Antibody substitutions against the chloroplast ATP synthase delta subunit

The antibody Fv studied here covers a mostly helical surface of chloroplastic ATP synthase subunit delta from Cyanidium caldarium, where aromatic and aliphatic side chains lie among charged ones. Every structure and binding outcome below is a computed prediction, not a laboratory measurement.

Target: MILLLTNSKIIYPYSEALFSIAKDQEKFEVIKNDMELFVTFTKNLNGFKKFLETPLINKNKKIKVVKDVFSKILNSTTLNFISILINKNRIMFVSNISEKYNQLVLKDKSVKLVKIACARQLSEKQAQALSEVLKHKFKCLSVKLIFNIEPELIAGFKIFIESQVIDVSLQGELKEFEWYLTK

Starting Fv: VH: EVQLVESGGGVVQPGGSLRLSCVASGFSSSYGAVNWVRQAPGKGLEWVAFVSSFGEFQYYAESVRGRFTISRDDSKNTVFLQMDSLRPEDTAIYYCAKQYIGLNGDDITYSPVHWGQGTLVTVSS VL: QSALTQPASVSGSPGQSITISCTGTSSDIGRGYTISWYRQHPGEAPKAIIFDGSKRPSGISNRFSGSKFGNTASLTISGLQAEDEADYYCAAWELFDESLFGGGTKVTVL

Predicted starting complex, target first:
């Protein structure tokens, strides 16, 4: 509910607007890299994150600082988009907007991004097999797997597709999941 | 010139099914949110269903929820409305309407809605 | 279920100005939702006259203007002409809730 309302009112509209401009300018990768760089700064510099998110600082001051720091690093389209987010008090969602933008770009190229949390690293053969099952189920050209090792999972794995989570952490569930996907 | 063309309407008995198609042409991109809006004979406009630009969100009017399914095939610039368990009160002209989301210098913006010409669905015995 | 309220009919003489009201609630129009206006001649599809509150699509005369005050949006037609005789609908578009249409207003040119 709360995530869906945020997606519908904030993340999705701003992400689609960014996607639309990036497509019109043929700058998908430039804008992707720029947004990821900016998000990395907000995640690694807690003081910068707090500066951006505090209501106690004037919006024009925030925009000036961001432009001073990033004008020679970010494409002007990306910098203007970030300025709009600051001006509309949406900058705290910049990470979610960037991630959604990336999903829209991949979807436009018929690529599925799939995050896997597993107890142990899958073999190359197992990863390829999982990729082929997912490609068949979702009828896409390719699948990009991103693995995260979580030892607290006793056995099995969790699959994250966009905003959905599939938990395959019990014995036999991998085979059941494979059967379901190929059905 | 941009165009939306609906098709698939016809006469069907109560409980029957129809699939409407909305084909877009002349647009610079296949993406964009699409709505279905219907108009019963002698009545006003009633919103029916929505599908987002990439098909991730679908939403339905309460009167059709569970019976109608909206979907899109962007490779063919086509949006579909699958109508099942049709009732006499579903009799209407069905229009598709397309809208884009963009930015101006201040915020997100919505384009004007472009309408198709409509396709007639008649549900009667 | 919520609906937007329009008068059933409005009439005027050629050259006059008329105004069509579209009244909602504080949860839709009063919250700043934008209103679009559509004209429909008999046997034709609706055509956008006003979108995003007050903007006119290309090819729509500046005789048409849109405004909002409180919970009411208004469409004004100045210099009324015979071809303005039609049904007019207001609409509030919503992405993840039911979008709302007014019941329509029949404009008659006397």
């Amino acid at each position: 509910m709360i995530l869906l309302l945020t997606n519908s009112k904030i993340i999705y509209p701003y992400s689609e607007a960014l996607f639309s401009i990036a497509k019109d300018q043929e700058k998908f990768e430039v804008i992707k890299n720029d947004m990821e760089l900016f998000v990395t700064f907000t995640k690694n510099l807690n003081g910068f994150k707090k500066f951006l998110e505090t209501p106690l600082i004037n919006k024009n001051k925030k925009i000036k600082v961001v432009k001073d720091v990033f004008s020679k690093i970010l494409n002007s389209t990306t910098l203007n988009f970030i300025s709009i987010l600051i001006n509309k008090n949406r900058i705290m969602f910049v990470s979610n907007i960037s991630e959604k933008y990336n999903q829209l770009v991949l979807k436009d190229k018929s690529v599925k991004l799939v995050k896997i949390a597993c107890a142990r690293q899958l073999s190359e053969k197992q990863a390829q097999a999982l990729s082929e099952v997912l490609k068949h189920k979702f009828k896409c050209l390719s699948v990009k797997l991103i693995f995260n090792i979580e030892p607290e999972l006793i056995a099995g794995f969790k699959i994250f597709i966009e905003s959905q989570v599939i938990d395959v952490s019990l014995q036999g569930e991998l085979k059941e999941f494979e059967w379901y996907l190929t059905k | 010139e941009v165009q939306l063309v609906e098709s698939g309407g016809g006469v069907v008995q109560p409980g029957g099914s129809l699939r409407l198609s909305c084909v877009a042409s002349g647009f610079s991109s296949s993406y964009g949110a699409v709505n279905w809006v219907r108009q019963a004979p002698g009545k006003g406009l009633e919103w029916v269903a929505f599908v987002s630009s990439f098909g991730e969100f679908q939403y339905y009017a309460e009167s059709v929820r569970g019976r109608f399914t909206i979907s899109r095939d962007d490779s063919k610039n086509t949006v579909f409305l699958q109508m099942d368990s049709l009732r006499p009160e579903d009799t209407a002209i069905y229009y598709c309407a397309k809208q884009y989301i963009g930015l101006n210098g201040d915020d997100i913006t919505y384009s004007p809605v472009h309408w198709g010409q409509g396709t007639l669905v008649t549900v009667s015995s | 279920q919520s609906a937007l309220t329009q008068p059933a009919s409005v009439s005027g003489s050629p050259g006059q100005s008329i105004t069509i009201s579209c009244t909602g609630t504080s949860s839709d129009i009063g919250r700043g939702y934008t209103i679009s206006w559509y004209r429909q001649h008999p046997g034709e599809a609706p055509k956008a006259i006003i979108f995003d509150g007050s903007k006119r699509p290309s090819g729509i005369s500046n005789r048409f203007s849109g405004s909002k005050f409180g919970n009411t949006a208004s469409l004004t037609i100045s210099g009324l002409q015979a071809e303005d005789e039609a049904d007019y609908y207001c609409a509030a578009w919503e992405l993840f809730d039911e979008s709302l249409f007014g019941g329509g207003t029949k404009v008659t040119v006397l």

Numbering is sequential along each chain. H: and L: mark the antibody's heavy and light chains, and unprefixed residues belong to the target. Each mutant is made from, and compared with, the baseline, meaning the best design so far.

1. H:Tyr31 grazes Phe19, and L:Phe96 rests on Ser8. What does H:p.Tyr31Gly + L:p.Phe96Leu do? It is predicted to boost binding and becomes the baseline. H:Gly31 grazes Lys23, L:Leu96 packs against Pro13, and the pose shifts, bringing H:Phe54 onto Asp108. Shedding bulk may let the loops settle, though neither substitution can be credited alone.

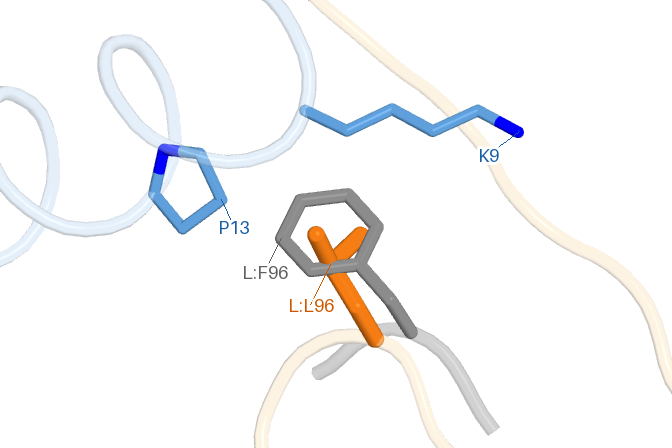
L:p.Phe96Leu beside Lys9 and Pro13, with the old side chain gray (overlaid on the new pose), the new one orange and target residues blue. The close-ups each come from a single predicted structure, whose polar contacts are dashed; a bond that most other predictions lack is treated as absent in the text.

2. H:Phe27 has no steady target contact, while H:Phe57 lies against Tyr12. How does H:p.Phe27Met + H:p.Phe57Ala fare? Predicted binding is essentially unchanged, so the baseline stays. H:Met27 makes no lasting contact and H:Ala57 still reaches Tyr12, suggesting the ring is dispensable in this pose.

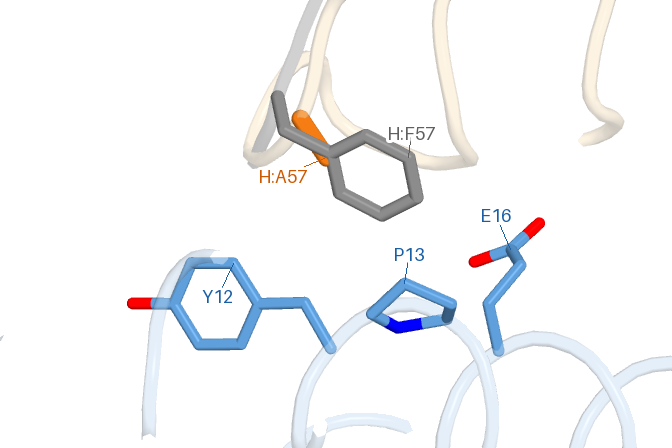
H:p.Phe57Ala with Tyr12, Pro13 and Glu16.

3. L:Leu95, in CDR-L3, contacts Pro13. What follows from L:p.Leu95Val? This mutant is a better predicted binder and is carried forward. Valine touches both Tyr12 and Pro13, and in the shifted pose H:Ile101 forms a backbone hydrogen bond to Ser20. The shorter side chain may help by letting the Fv reseat.

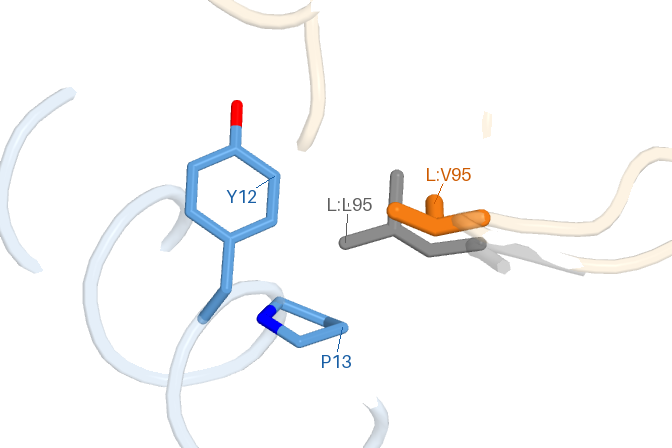
L:p.Leu95Val with Tyr12 and Pro13, the old binder overlaid on the new pose.

4. H:Phe57 now covers Ser8 and Tyr12, and H:Gly102 skims Ala17. What about H:p.Phe57Gln + H:p.Gly102Ser? The mutant is predicted to bind more weakly. H:Gln57 keeps Tyr12 and hydrogen-bonds to the Ser8 backbone, while H:Ser102 skims Ile21. The pose moves and H:Ile101 loses its bond to Ser20, so the new polar contact may not repay what is lost.

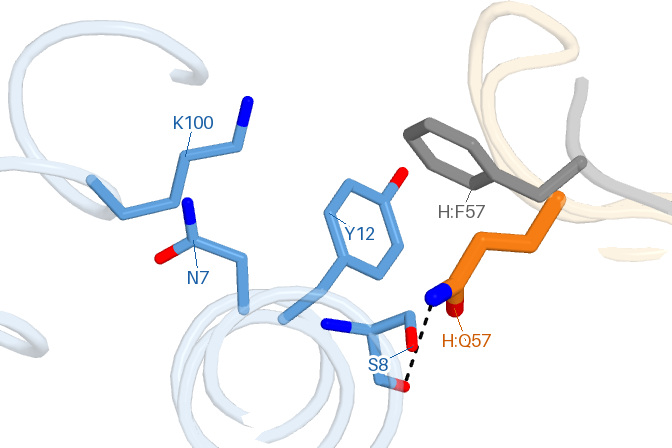
H:p.Phe57Gln with Asn7, Ser8, Tyr12 and Lys100.

5. What happens when H:p.Phe57Gln alone replaces that ring against Ser8 and Tyr12? It too is expected to be a weaker binder. Glutamine retains only Tyr12, and the pose shifts, taking L:Leu96 off Lys9. Since alanine was tolerated earlier, polarity seems a likelier problem than lost size.

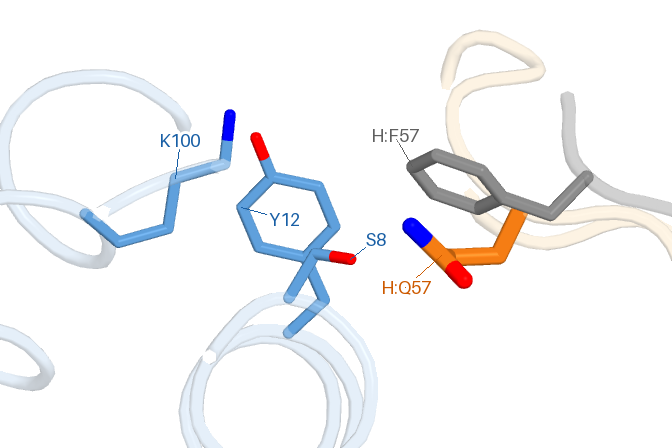
H:p.Phe57Gln with Ser8, Tyr12 and Lys100.

6. H:Ser30 lightly touches Lys23 and Asp108, and L:Val95 sits on Tyr12 and Pro13. Where does H:p.Ser30His + L:p.Val95Ile lead? It gives a poorer predicted binder. H:His30 keeps the same faint contacts, but L:Ile95 loses Tyr12 and H:Phe57 leaves Ser8. Looser packing there could be the cause, although the histidine may contribute.

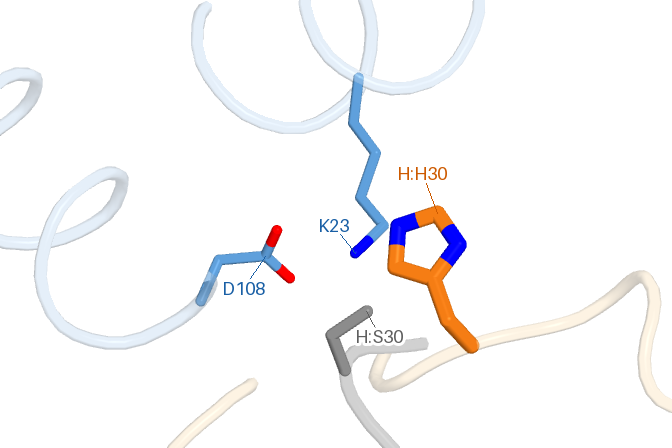
H:p.Ser30His with Lys23 and Asp108, the old binder overlaid on the new pose.

7. Neither H:Val34 nor L:Glu98 steadily contacts the target. What is the effect of H:p.Val34Met + L:p.Glu98Pro? The mutant is predicted to bind more tightly and becomes the baseline. The new residues make no steady contact either, but the pose shifts: H:Ser52 meets Glu16, and H:Ser53 gains a backbone hydrogen bond to Glu16 and packing against Phe19. The effect is presumably indirect, perhaps through loop shape.

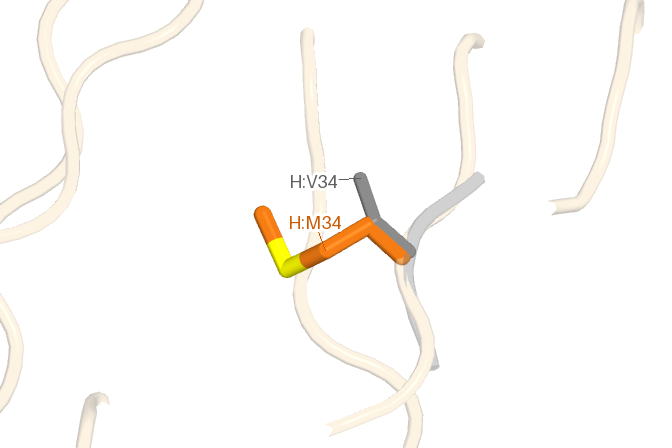
H:p.Val34Met, with no target residue near enough to draw.

8. H:Phe57 now spans Tyr12, Pro13 and Glu16, while H:Ile101 covers Ala17, Ser20 and Ile21. How does H:p.Phe57Glu + H:p.Ile101Val compare? It is predicted to diminish binding. H:Val101 keeps the same partners, whereas H:Glu57 holds only Tyr12. A carboxylate near Glu16 is a plausible liability, though the substitutions are not separated.

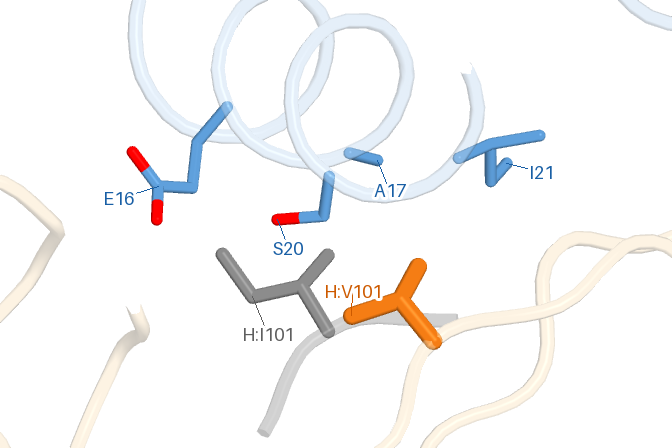
H:p.Ile101Val with Glu16, Ala17, Ser20 and Ile21.

9. H:Phe54 nestles against Phe19, Leu104, Lys107 and Asp108, and L:Val95 against Pro13 and Tyr14. What comes of H:p.Phe54Ile + L:p.Val95Ala? The result is a far poorer predicted binder. H:Ile54 loses Asp108, and L:Ala95 has no steady contact. Packing thins at both sites, and new contacts elsewhere apparently cannot compensate.

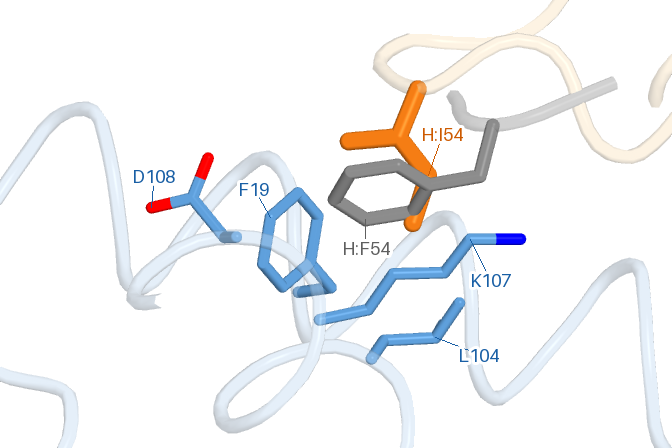
H:p.Phe54Ile with Phe19, Leu104, Lys107 and Asp108.

10. H:Ser30 hydrogen-bonds to Lys144 and, through a backbone contact, to Lys23, while H:Tyr110 brushes Pro13 and Ala17. What does H:p.Ser30Ala + H:p.Tyr110Ser change? Predicted binding stays about level, and the baseline stands. H:Ala30 loses those bonds and H:Ser110 is out of contact. The pose shifts and H:Tyr100 hydrogen-bonds to Asp24, possibly offsetting the losses.

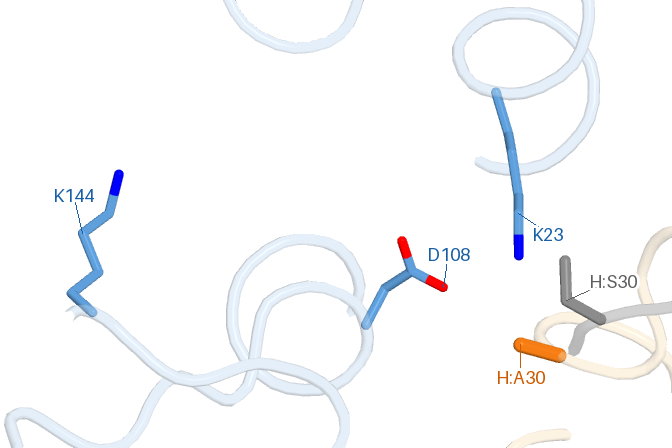
H:p.Ser30Ala with Lys23, Asp108 and Lys144.

11. H:Ser53 makes side-chain and backbone hydrogen bonds with Glu16 and touches Phe19, while H:Phe57 lies on Tyr12, Pro13 and Glu16. How does H:p.Ser53His + H:p.Phe57Trp do? A weaker binder is expected. H:His53 keeps the backbone bond and packing but loses the side-chain bond, and H:Trp57 leaves Glu16. Larger rings may fit poorly around this glutamate, even though H:Ser52 now bonds to it.

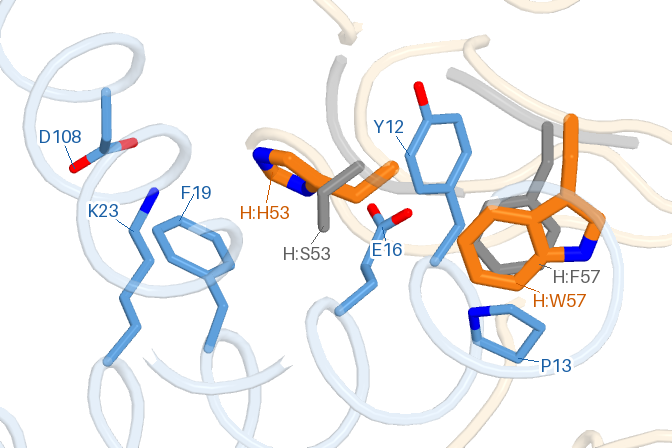
H:p.Ser53His + H:p.Phe57Trp with Tyr12, Pro13, Glu16 and Phe19.

12. L:Val95 touches Pro13 and Tyr14, so what does L:p.Val95Ala do by itself? It makes little difference to predicted binding and is not kept. Alanine loses these contacts, while H:Glu56 gains packing against Lys100. The large drop in mutant 9 therefore points to H:p.Phe54Ile: a flat ring probably fills the site by Phe19 and Leu104 better than a branched chain.

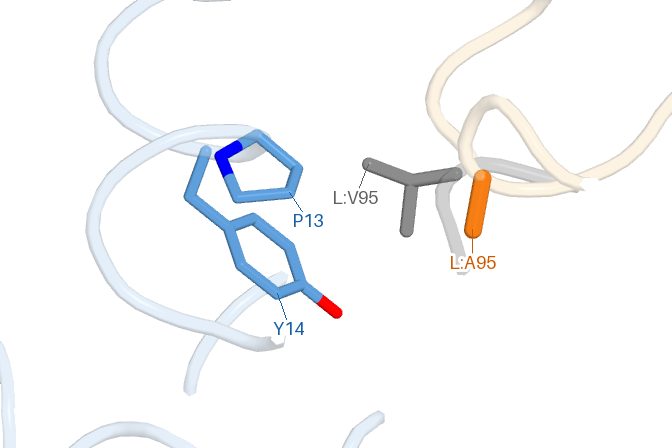
L:p.Val95Ala with Pro13 and Tyr14.

13. H:Ser30 bonds to Lys23 and Lys144, and H:Asp107 forms a salt bridge with Lys88. What results from H:p.Ser30Asn + H:p.Asp107Ser? The mutant is expected to be a stronger binder and becomes the baseline. H:Asn30 only grazes Lys23, and H:Ser107 only grazes Ile84. The contacts do not explain the gain, although exposed polar pairs often contribute little because water competes for them.

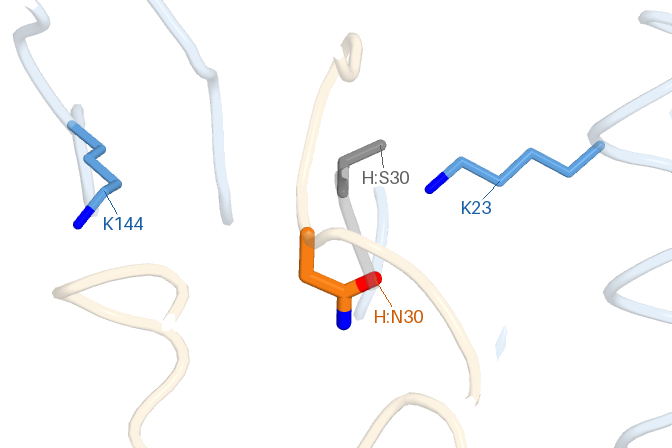
H:p.Ser30Asn with Lys23 and Lys144.

14. In CDR-H3, H:Gly102 skims Ile21 and H:Ile108 packs among Tyr14, Ala17, Phe81 and Ile84. What does H:p.Gly102Val + H:p.Ile108Pro bring? Binding is predicted to diminish. H:Val102 has no steady contact, and H:Pro108 loses Tyr14 and Phe81. Proline may underfill this hydrophobic patch, and either substitution could strain the loop.

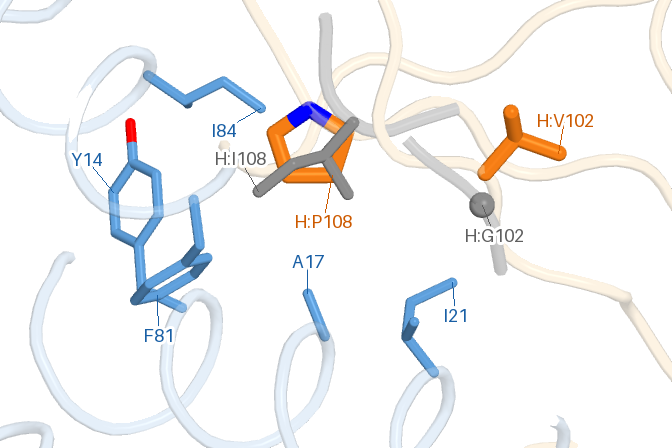
H:p.Gly102Val + H:p.Ile108Pro with Tyr14, Ala17, Ile21, Phe81 and Ile84.

15. H:Phe57 contacts Tyr12, Pro13 and Glu16, and L:Val95 contacts Pro13 and Tyr14. How does H:p.Phe57Leu + L:p.Val95Met fare? It is predicted to bind about as well as the baseline, which remains. H:Leu57 keeps Tyr12 and Pro13, and L:Met95 keeps valine's partners, though L:Leu96 leaves Tyr14. Both sites seem to accept other nonpolar shapes.

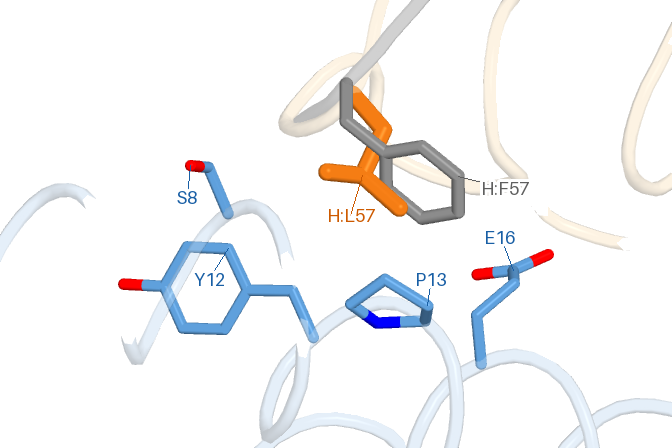
H:p.Phe57Leu with Ser8, Tyr12, Pro13 and Glu16.

16. H:Ser53 still hydrogen-bonds to Glu16. What does H:p.Ser53Val do? This mutant is predicted to bind more weakly. Valine packs against Glu16 and retains the backbone bond, but has no hydroxyl for the side-chain bond, and H:Ser52 loses its contact with Glu16. The carboxylate appears to prefer a small hydrogen-bond donor.

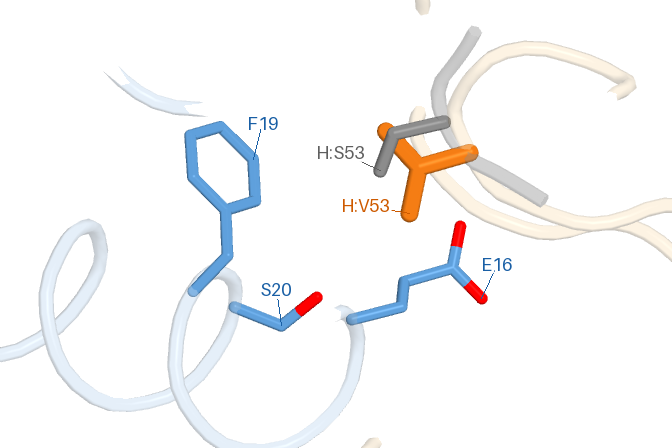
H:p.Ser53Val with Glu16, Phe19 and Ser20.

17. H:Gly32 has no steady contact, and H:Ser53 bonds to Glu16. What about H:p.Gly32Tyr + H:p.Ser53Val? The combination is a poorer predicted binder. H:Tyr32 reaches Lys23 and H:Val53 touches Phe19, but the side-chain bond to Glu16 is again missing, and H:Ser29 loses its bond to Lys23. The added packing apparently cannot replace them.

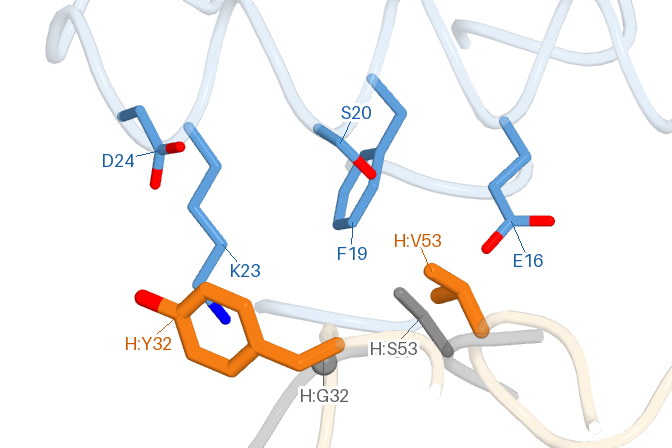
H:p.Gly32Tyr + H:p.Ser53Val with Glu16, Phe19, Ser20, Lys23 and Asp24.

The best design is mutant 13, a far better predicted binder than the start, with a confidently modelled interface. It carries H:p.Ser30Asn + H:p.Tyr31Gly + H:p.Val34Met + H:p.Asp107Ser + L:p.Leu95Val + L:p.Phe96Leu + L:p.Glu98Pro.

Final Fv: VH: EVQLVESGGGVVQPGGSLRLSCVASGFSSNGGAMNWVRQAPGKGLEWVAFVSSFGEFQYYAESVRGRFTISRDDSKNTVFLQMDSLRPEDTAIYYCAKQYIGLNGDSITYSPVHWGQGTLVTVSS VL: QSALTQPASVSGSPGQSITISCTGTSSDIGRGYTISWYRQHPGEAPKAIIFDGSKRPSGISNRFSGSKFGNTASLTISGLQAEDEADYYCAAWEVLDPSLFGGGTKVTVL

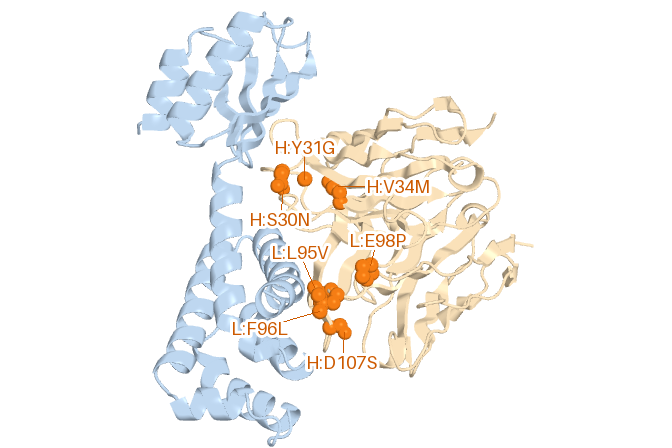
The final complex, with the target pale blue, the binder pale orange and side chains that differ from the start as orange spheres.

For this target, the predictions favor nonpolar packing around a hydrogen-bonded Glu16. They favor the aromatic H:Phe54 against Phe19 and Leu104, the small hydroxyl of H:Ser53 at Glu16, and a nonpolar residue such as H:Phe57 over Tyr12 and Pro13. H:Ile101 covers Ala17 and Ile21, while H:Ile108 fills the patch by Tyr14 and Phe81. L:Val95 and L:Leu96 cover Pro13 and Tyr14, with some latitude at L:95. At the rim, H:Glu56 pairs with Lys100 and Lys107, whereas the salt bridge to Lys88 appears dispensable.

The predictions argue against replacing the H:Phe54 ring with isoleucine, removing the H:Ser53 hydroxyl, or putting glutamine at H:57. On evidence from paired substitutions only, they also discourage glutamate or tryptophan at H:57, proline at H:108 and side chains at H:102.